# Substitutions in a minibinder against an ABC-type polar-amino-acid transporter

Target, an ABC-type polar-amino-acid transporter: MPFLEIDDVHKSYGSTPVLRGISIDVEAHEVVCLIGASGSGKSTLLKCINALEPIDSGEIVLDGDPITGAGVDVNRLRRNVGMVFQSYNLFPHMSVLENITLAPMLVGGVAKDAAEAEAIDLLRRVGMEAKATAHPDSLSGGQQQRVAIVRAMAMKPQALLLDEITAALDPELVGDVLEIVRALAAEGMTMLLATHEMGFAKEVASQVCFLHQGQILERGIPEQIFTDPREERTQQFLHRVLASGRL

Starting minibinder: DIYEKLLKLFKKAVKEYEKDGKLSPETIKDFKKLFKLIKKSGSSPFFDLDEDASDSEIVNFFKSAIIL

The two are predicted to dock like this:
Amino acid sequence: MPFLEIDDVHKSYGSTPVLRGISIDVEAHEVVCLIGASGSGKSTLLKCINALEPIDSGEIVLDGDPITGAGVDVNRLRRNVGMVFQSYNLFPHMSVLENITLAPMLVGGVAKDAAEAEAIDLLRRVGMEAKATAHPDSLSGGQQQRVAIVRAMAMKPQALLLDEITAALDPELVGDVLEIVRALAAEGMTMLLATHEMGFAKEVASQVCFLHQGQILERGIPEQIFTDPREERTQQFLHRVLASGRL
Amino acid sequence: DIYEKLLKLFKKAVKEYEKDGKLSPETIKDFKKLFKLIKKSGSSPFFDLDEDASDSEIVNFFKSAIIL
């Protein structure tokens, strides 16, 4: 059974449709990558899955529980799925450690000492232990994004939604962030990743979905999508990306 | 201490959100006051919001910052 079922999801902002009937199934331990141009609906879809944005119609089911419609337990959704944004969304007046421990303490009921010990262990795994007492304004963008990933991991989610998490980073910082995501994939983390990093998507994805104007025009395994795209729009998108050197 | 003010306000907001699925108008007002205080302290450009944020922007900030 799919861990995440997205069925005919529609979403507009005013009169401007953004999602026009998106259907995707994500299996447990699967890494699904969303590719497509800016404005194709990737970020909007992730926000709908994480209930930051309401859908207009369709259904989203998480681990057998509908997360759209009246009476949905949004707090259960939050504890099962984490999200990492292109902007880091770290609290500037909290230290790294305070940013990571806040939700485990306040939502998870974890005692301060235990939350801090786990946060330190997670920071060590991403090479950030020495920055535990630092504040976000003293960190590079790559360091802030690693902290944001650790913050999401501290809630022990069953899945992660990753929204263009390297797009704002200087090129020299991208590799360290992608290495963390690669390690999470190898450990079996269920992930839905919106990305322009085509080489990374080719490397880690079990499925690739090409979004164009709020629709999935083509989906398949990375080998098929990246070497034998069947839809003209997919071919054009990938040709443009290869010509720009973004592979 | 701004950290202590943030922690206290977030504790209140989490309890309200878990009970009601929303934040009270009082709690939203308290967030706006806190943003004003943070801005006066010469705070970081990493905050996307200030004291002029809409109620919905405050709720989405809270959801993205604590619940996610």

All structures and binding effects described here are predicted by computation rather than measured at the bench.

## Variant 1: Y3→W

Predicted binding is reduced by Y3→W, in the binder's first helix. In the starting design, which serves as the baseline, Y3 rests against target M94 and E98. The tryptophan variant cannot be placed reliably, so a poor fit of the larger ring is only a guess.

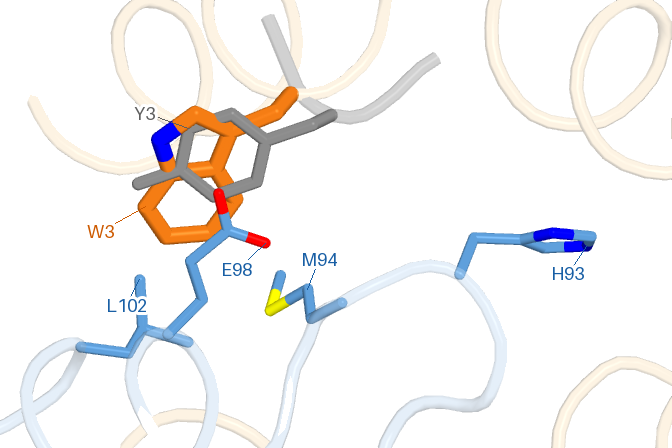
Y3→W, with the old side chain in gray, the new one in orange, and target H93, M94, E98 and L102 in blue. The close-ups each come from a single predicted structure, whose polar contacts are dashed; the description keeps to bonds found in a majority of the models.

## Variant 2: I67→T

I67→T, in the binder's C-terminal tail, is predicted to be deleterious. The isoleucine lies against target R78, whose side chain offers a hydrocarbon stretch below its charged tip. A smaller, more polar threonine may cover that surface less well, though there is no dependable model to confirm it.

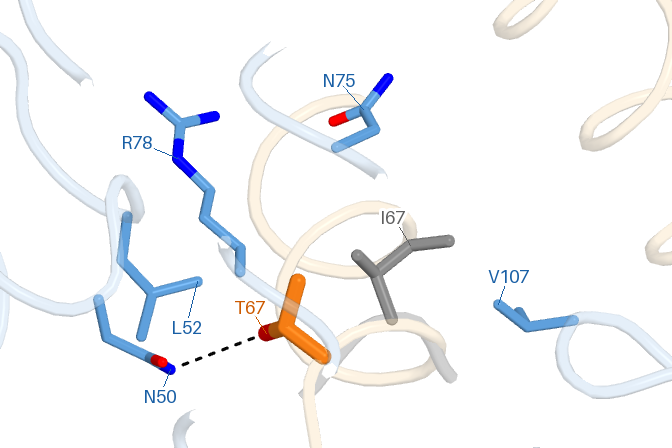
I67→T, near target L52, N75, R78 and V107.

## Variant 3: F10→M

With F10→M in the first helix, predicted binding is weaker. Binder F10 meets a hydrophobic patch formed by target F91, L102 and L106. Methionine is also nonpolar, but its flexibility may make it a poorer anchor. The variant's position on the target is too uncertain to check this.

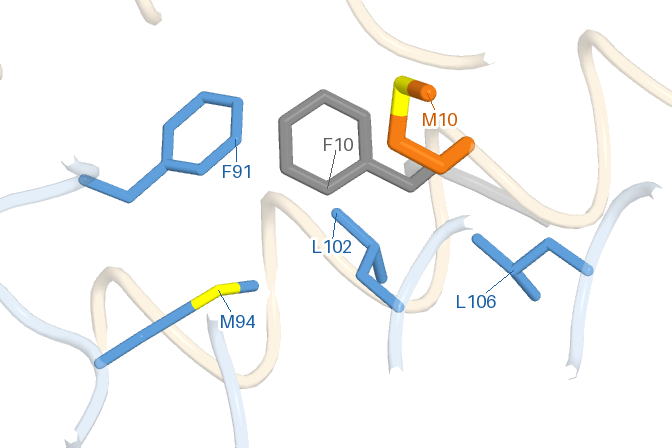
F10→M, beside target F91, M94, L102 and L106.

## Variant 4: I38→T, F46→T and I67→F

Together, I38→T, F46→T and I67→F leave predicted binding essentially unchanged. In the second helix, binder I38 leans on target H93, whereas T38 only grazes P92 and H93. Binder loop residue 46 goes from brushing target Q144 to hydrogen bonding with it, while contacting L90 and pairing backbones with N89. Binder residue 67 trades target R78 for V107. Gains and losses may cancel, and the starting design remains the baseline.

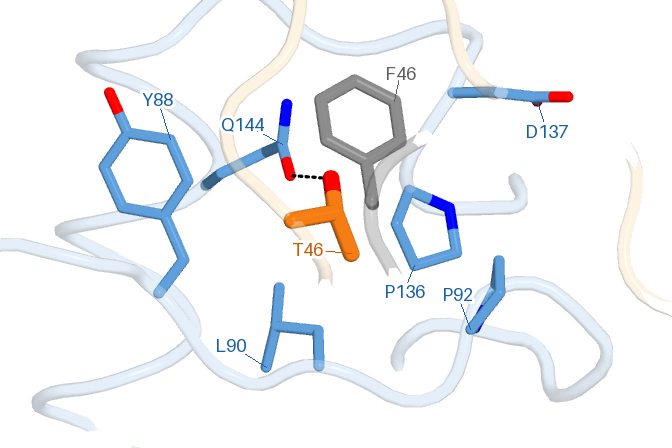
F46→T, with target Y88, L90, P92 and Q144.

## Variant 5: L6→E, E16→D and L68→V

Predicted binding is improved by the combination of L6→E, E16→D and L68→V. In the first helix, binder L6 contacts target M94, while E6 lies against target H93 and hydrogen bonds to it, as a leucine side chain cannot. Binder residue 68 moves from target F85 to A103, R151 and A152. Binder residue 16 makes no lasting contact in either form.

The whole binder shifts, gaining a backbone hydrogen bond from its E18 to target N75 and losing the bond from its K63 to the backbone of target A51. The E6 bond is a plausible contributor, but no substitution is tested alone. All three enter the baseline.

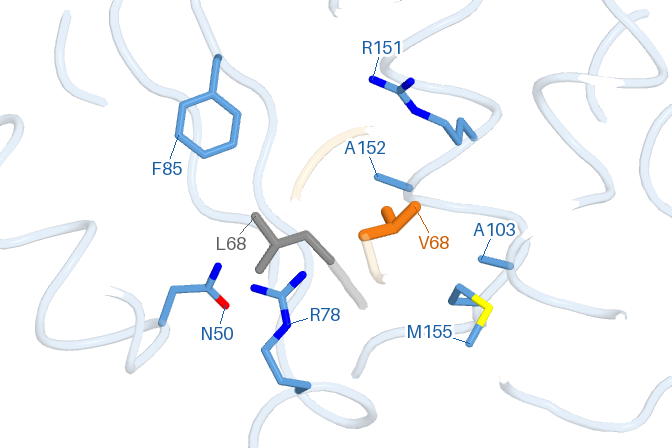
L68→V, among target F85, A103, R151 and A152.

## Variant 6: E18→K, K63→L and A65→R

The variant carrying E18→K, K63→L and A65→R has weaker predicted binding. Binder K18 stays beside target N75 but hydrogen bonds to the backbone of V107 instead. In the third helix, L63 retains target L52 and R78, and R65 reaches target N89 as well as F91. Elsewhere, binder I38 loses target P92 and H93, and binder F46 loses target Y88. These losses may outweigh the gains, though no single substitution can be blamed.

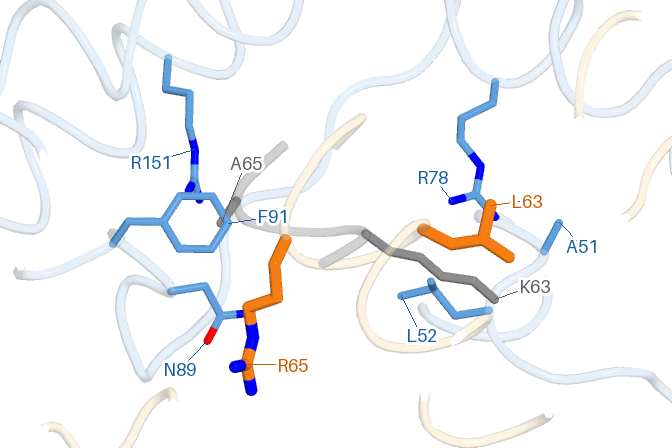
A65→R and K63→L, with target L52, R78, N89 and F91.

## Variant 7: V68→D

V68→D, at the binder's last residue, reduces predicted binding. Valine sits against target A103, R151 and A152, whereas aspartate forms a hydrogen bond with target N50 and a salt bridge with R78. The bond from binder E18 to target N75 also disappears. The new polar contacts probably fail to repay the lost packing and the cost of stripping water from a carboxylate.

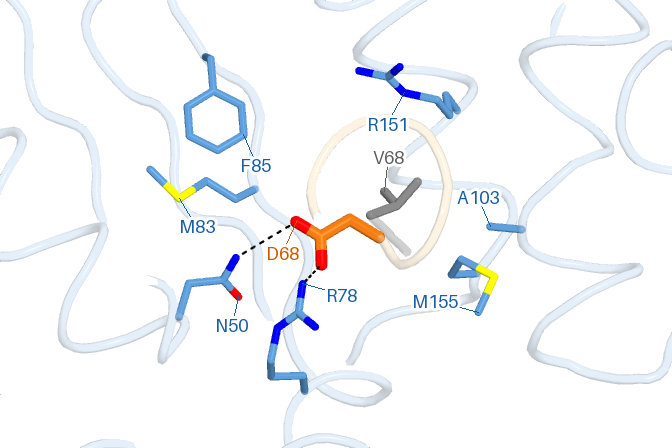
V68→D, with target N50, R78, A103 and R151.

## Variant 8: E18→S

E18→S, in the first helix, is predicted to be strongly deleterious. Baseline E18 touches target N75 and hydrogen bonds to it through the binder's backbone. The variant yields no trustworthy placement. Serine could in principle make the same backbone bond, so the contacts do not explain so large an effect.

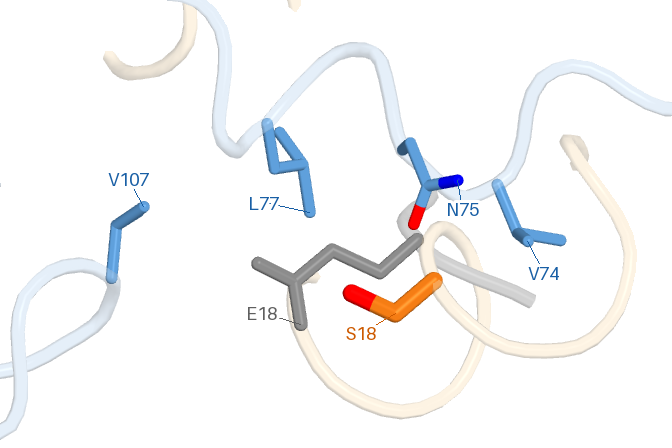
E18→S, near target V74, N75, L77 and V107.

## Variant 9: Y3→N, I38→R and F61→L

Predicted binding is weaker with Y3→N, I38→R and F61→L. Binder N3 gives up target M94 and E98, and binder R38 keeps target H93 but loses P92. In the third helix, L61 keeps target N89 but loses F91. Each position sheds nonpolar contact, a likely cause, although their shares cannot be separated.

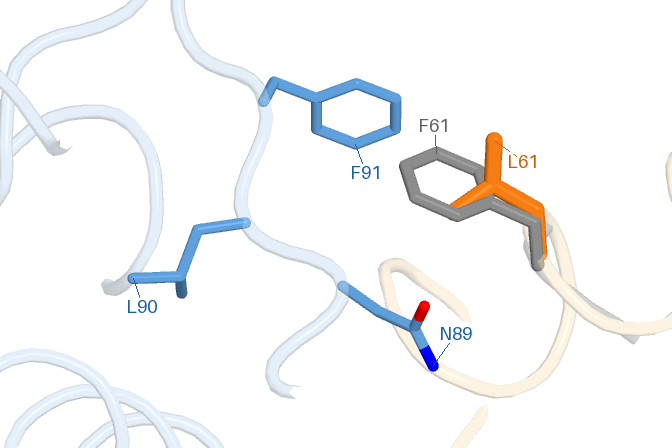
F61→L, beside target N89, L90 and F91.

## Variant 10: I67→P

I67→P is predicted to be beneficial and joins the baseline. The binder's isoleucine contacts target R78, while proline settles against N80 and M155. The binder shifts again: its E6 gains target F91 and a hydrogen bond to the H93 backbone, while its V14 loses target L106, among other changes.

Proline restricts the backbone and may hold the tail in a useful shape. It is also nonpolar, like the phenylalanine tolerated here in combination and unlike the disfavored threonine.

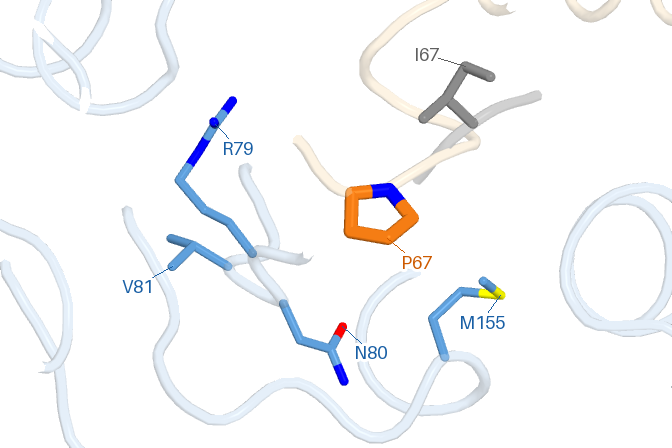
I67→P, with the old binder laid onto the new pose, near target R79, N80, V81 and M155.

## Variant 11: A65→T

Predicted binding is about unchanged by A65→T. Both alanine and threonine rest against target R151, which suggests room for a slightly larger side chain but no reward for it. The baseline keeps A65.

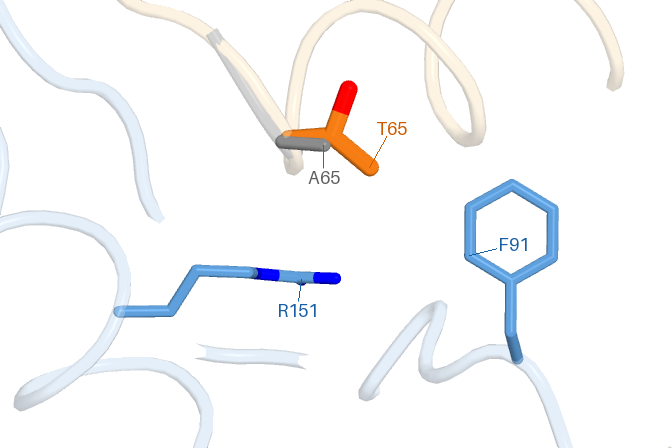
A65→T, beside target F91 and R151.

## Variant 12: F10→I

With F10→I, predicted binding is stronger, and the substitution is carried forward. Binder F10 contacts target F91, L102, A103 and L106, while I10 contacts F91, M94 and L102. Binder A65 also gains target F91, although the tail loses contacts with target N50, N80 and V81.

A compact, branched side chain may seat the helix better on this patch. The earlier methionine result hints that hydrophobicity alone is insufficient, though it comes from a different baseline.

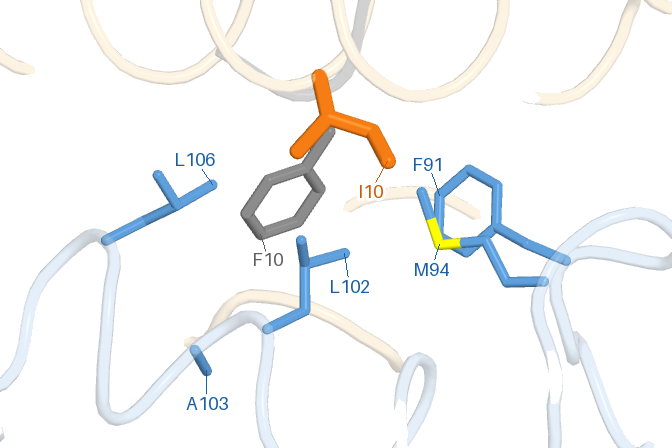
F10→I, among target F91, M94, L102, A103 and L106.

## Variant 13: F46→H

F46→H is predicted to be roughly neutral and is not kept. Binder F46 lies across target Y88, S140 and G141, whereas histidine only skims L139 and Q144. That packing seems to contribute little, consistent with the earlier tolerance of threonine here alongside other substitutions.

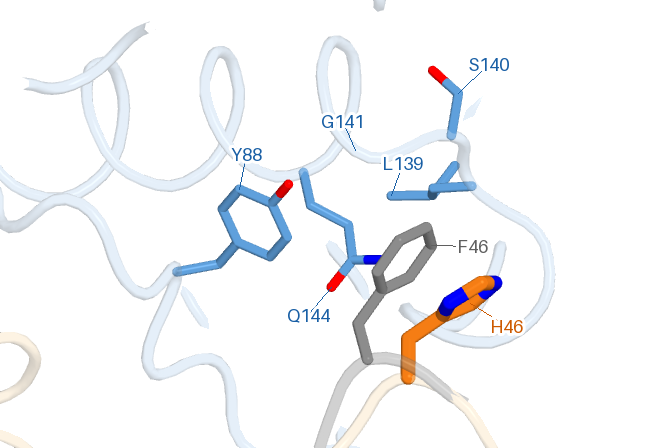
F46→H, with target Y88, L139, S140, G141 and Q144.

## Variant 14: E18→Q

E18→Q leaves predicted binding essentially unchanged, so the baseline retains glutamate. By now binder E18 has no persistent target contact, and glutamine only brushes target L106. The contrast with serine could reflect glutamine's similar length and helix preference, or the binder's changed position.

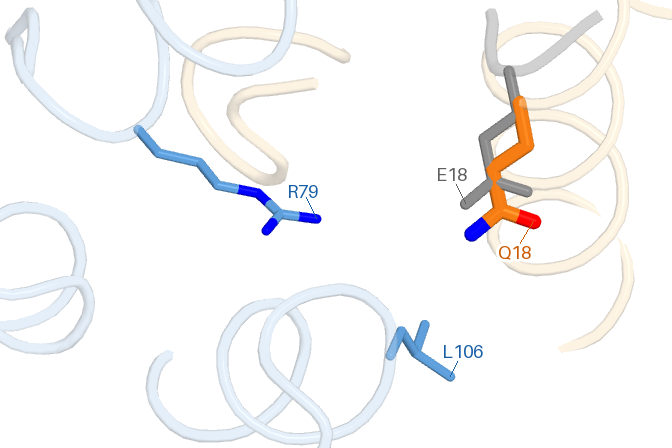
E18→Q, near target R79 and L106.

## Variant 15: F61→Y

Predicted binding is reduced by F61→Y. Binder F61 nestles against target N89, L90 and F91, and tyrosine loses L90. Binder Y3 gains a hydrogen bond to target E98, but binder E6 loses one to the backbone of target M94. The added hydroxyl finds no hydrogen-bond partner on the target and may displace the ring.

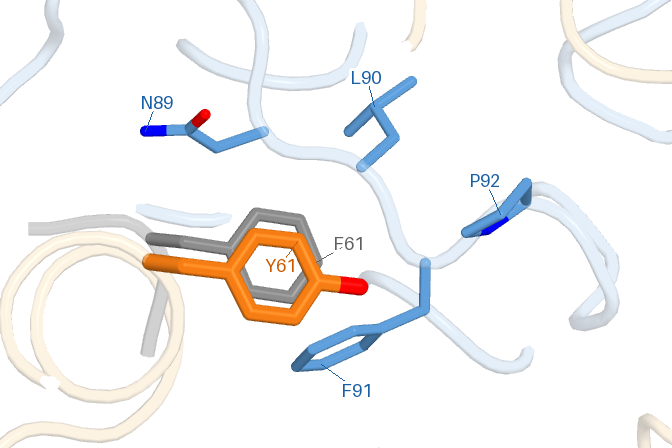
F61→Y, beside target N89, L90, F91 and P92.

## Variant 16: S56→Y, S64→W and A65→F

Predicted binding is much weaker with S56→Y, S64→W and A65→F, all in the third helix. Binder S56 hardly reaches target E53, while Y56 hydrogen bonds to it and to the L52 backbone. Binder W64 adds target L52 and a bond to the M83 backbone, but forfeits the serine's hydrogen bonds with N89 and R151. Binder F65 adds target L102 to F91 and R151.

Meanwhile, binder E6 loses its bonds to the backbone of target H93 and M94. The combined bulk may pry the first helix out of place despite the new local contacts.

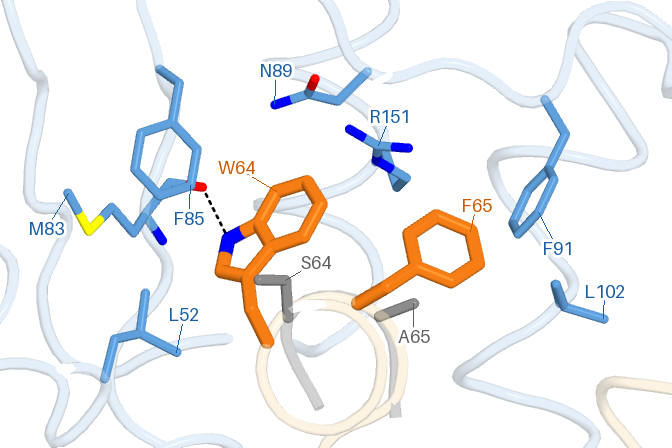
S64→W and A65→F, with the old binder laid onto the new pose, among target M83, F85, N89, F91 and R151.

## The final design

The best design carries L6→E, F10→I, E16→D, I67→P and L68→V. Its predicted binding is far stronger than that of the starting design, and its interface is modelled with confidence.

Final sequence: DIYEKELKLIKKAVKDYEKDGKLSPETIKDFKKLFKLIKKSGSSPFFDLDEDASDSEIVNFFKSAIPV

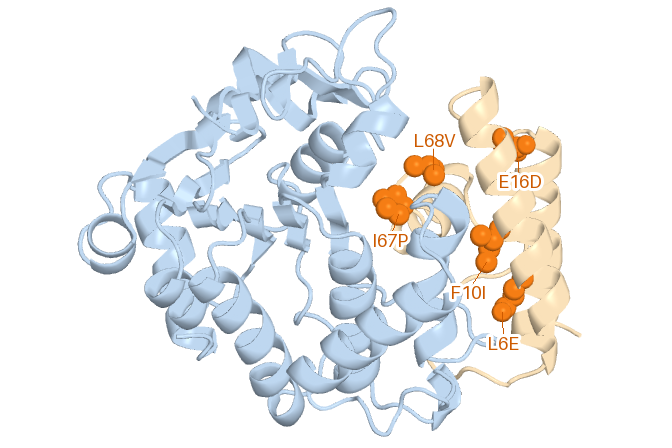
The final complex, with the target in pale blue, the binder in pale orange and the substituted side chains as orange spheres.

## What the predictions favor

The modelled interface centers on the target loop from N89 to M94 and the nearby hydrophobic L102, L106 and V107. Against this surface, the predictions favor tyrosine at binder position 3, a branched hydrophobe at 10 and phenylalanine at 61. The best design also has glutamate at 6, hydrogen bonding to target H93 and the loop's backbone, though its individual contribution is untested.

Small residues appear to suit binder positions 64 and 65, near target R151. In the tail, the predictions favor proline at 67, against target M155, and valine over aspartate at 68. Binder position 46 is comparatively tolerant.

The changes to avoid are several bulky aromatics added together to the third helix, serine at 18, tryptophan at 3, methionine at 10, tyrosine at 61 and threonine at 67. New hydrogen bonds or salt bridges do not ensure stronger predicted binding when existing contacts are lost to make them.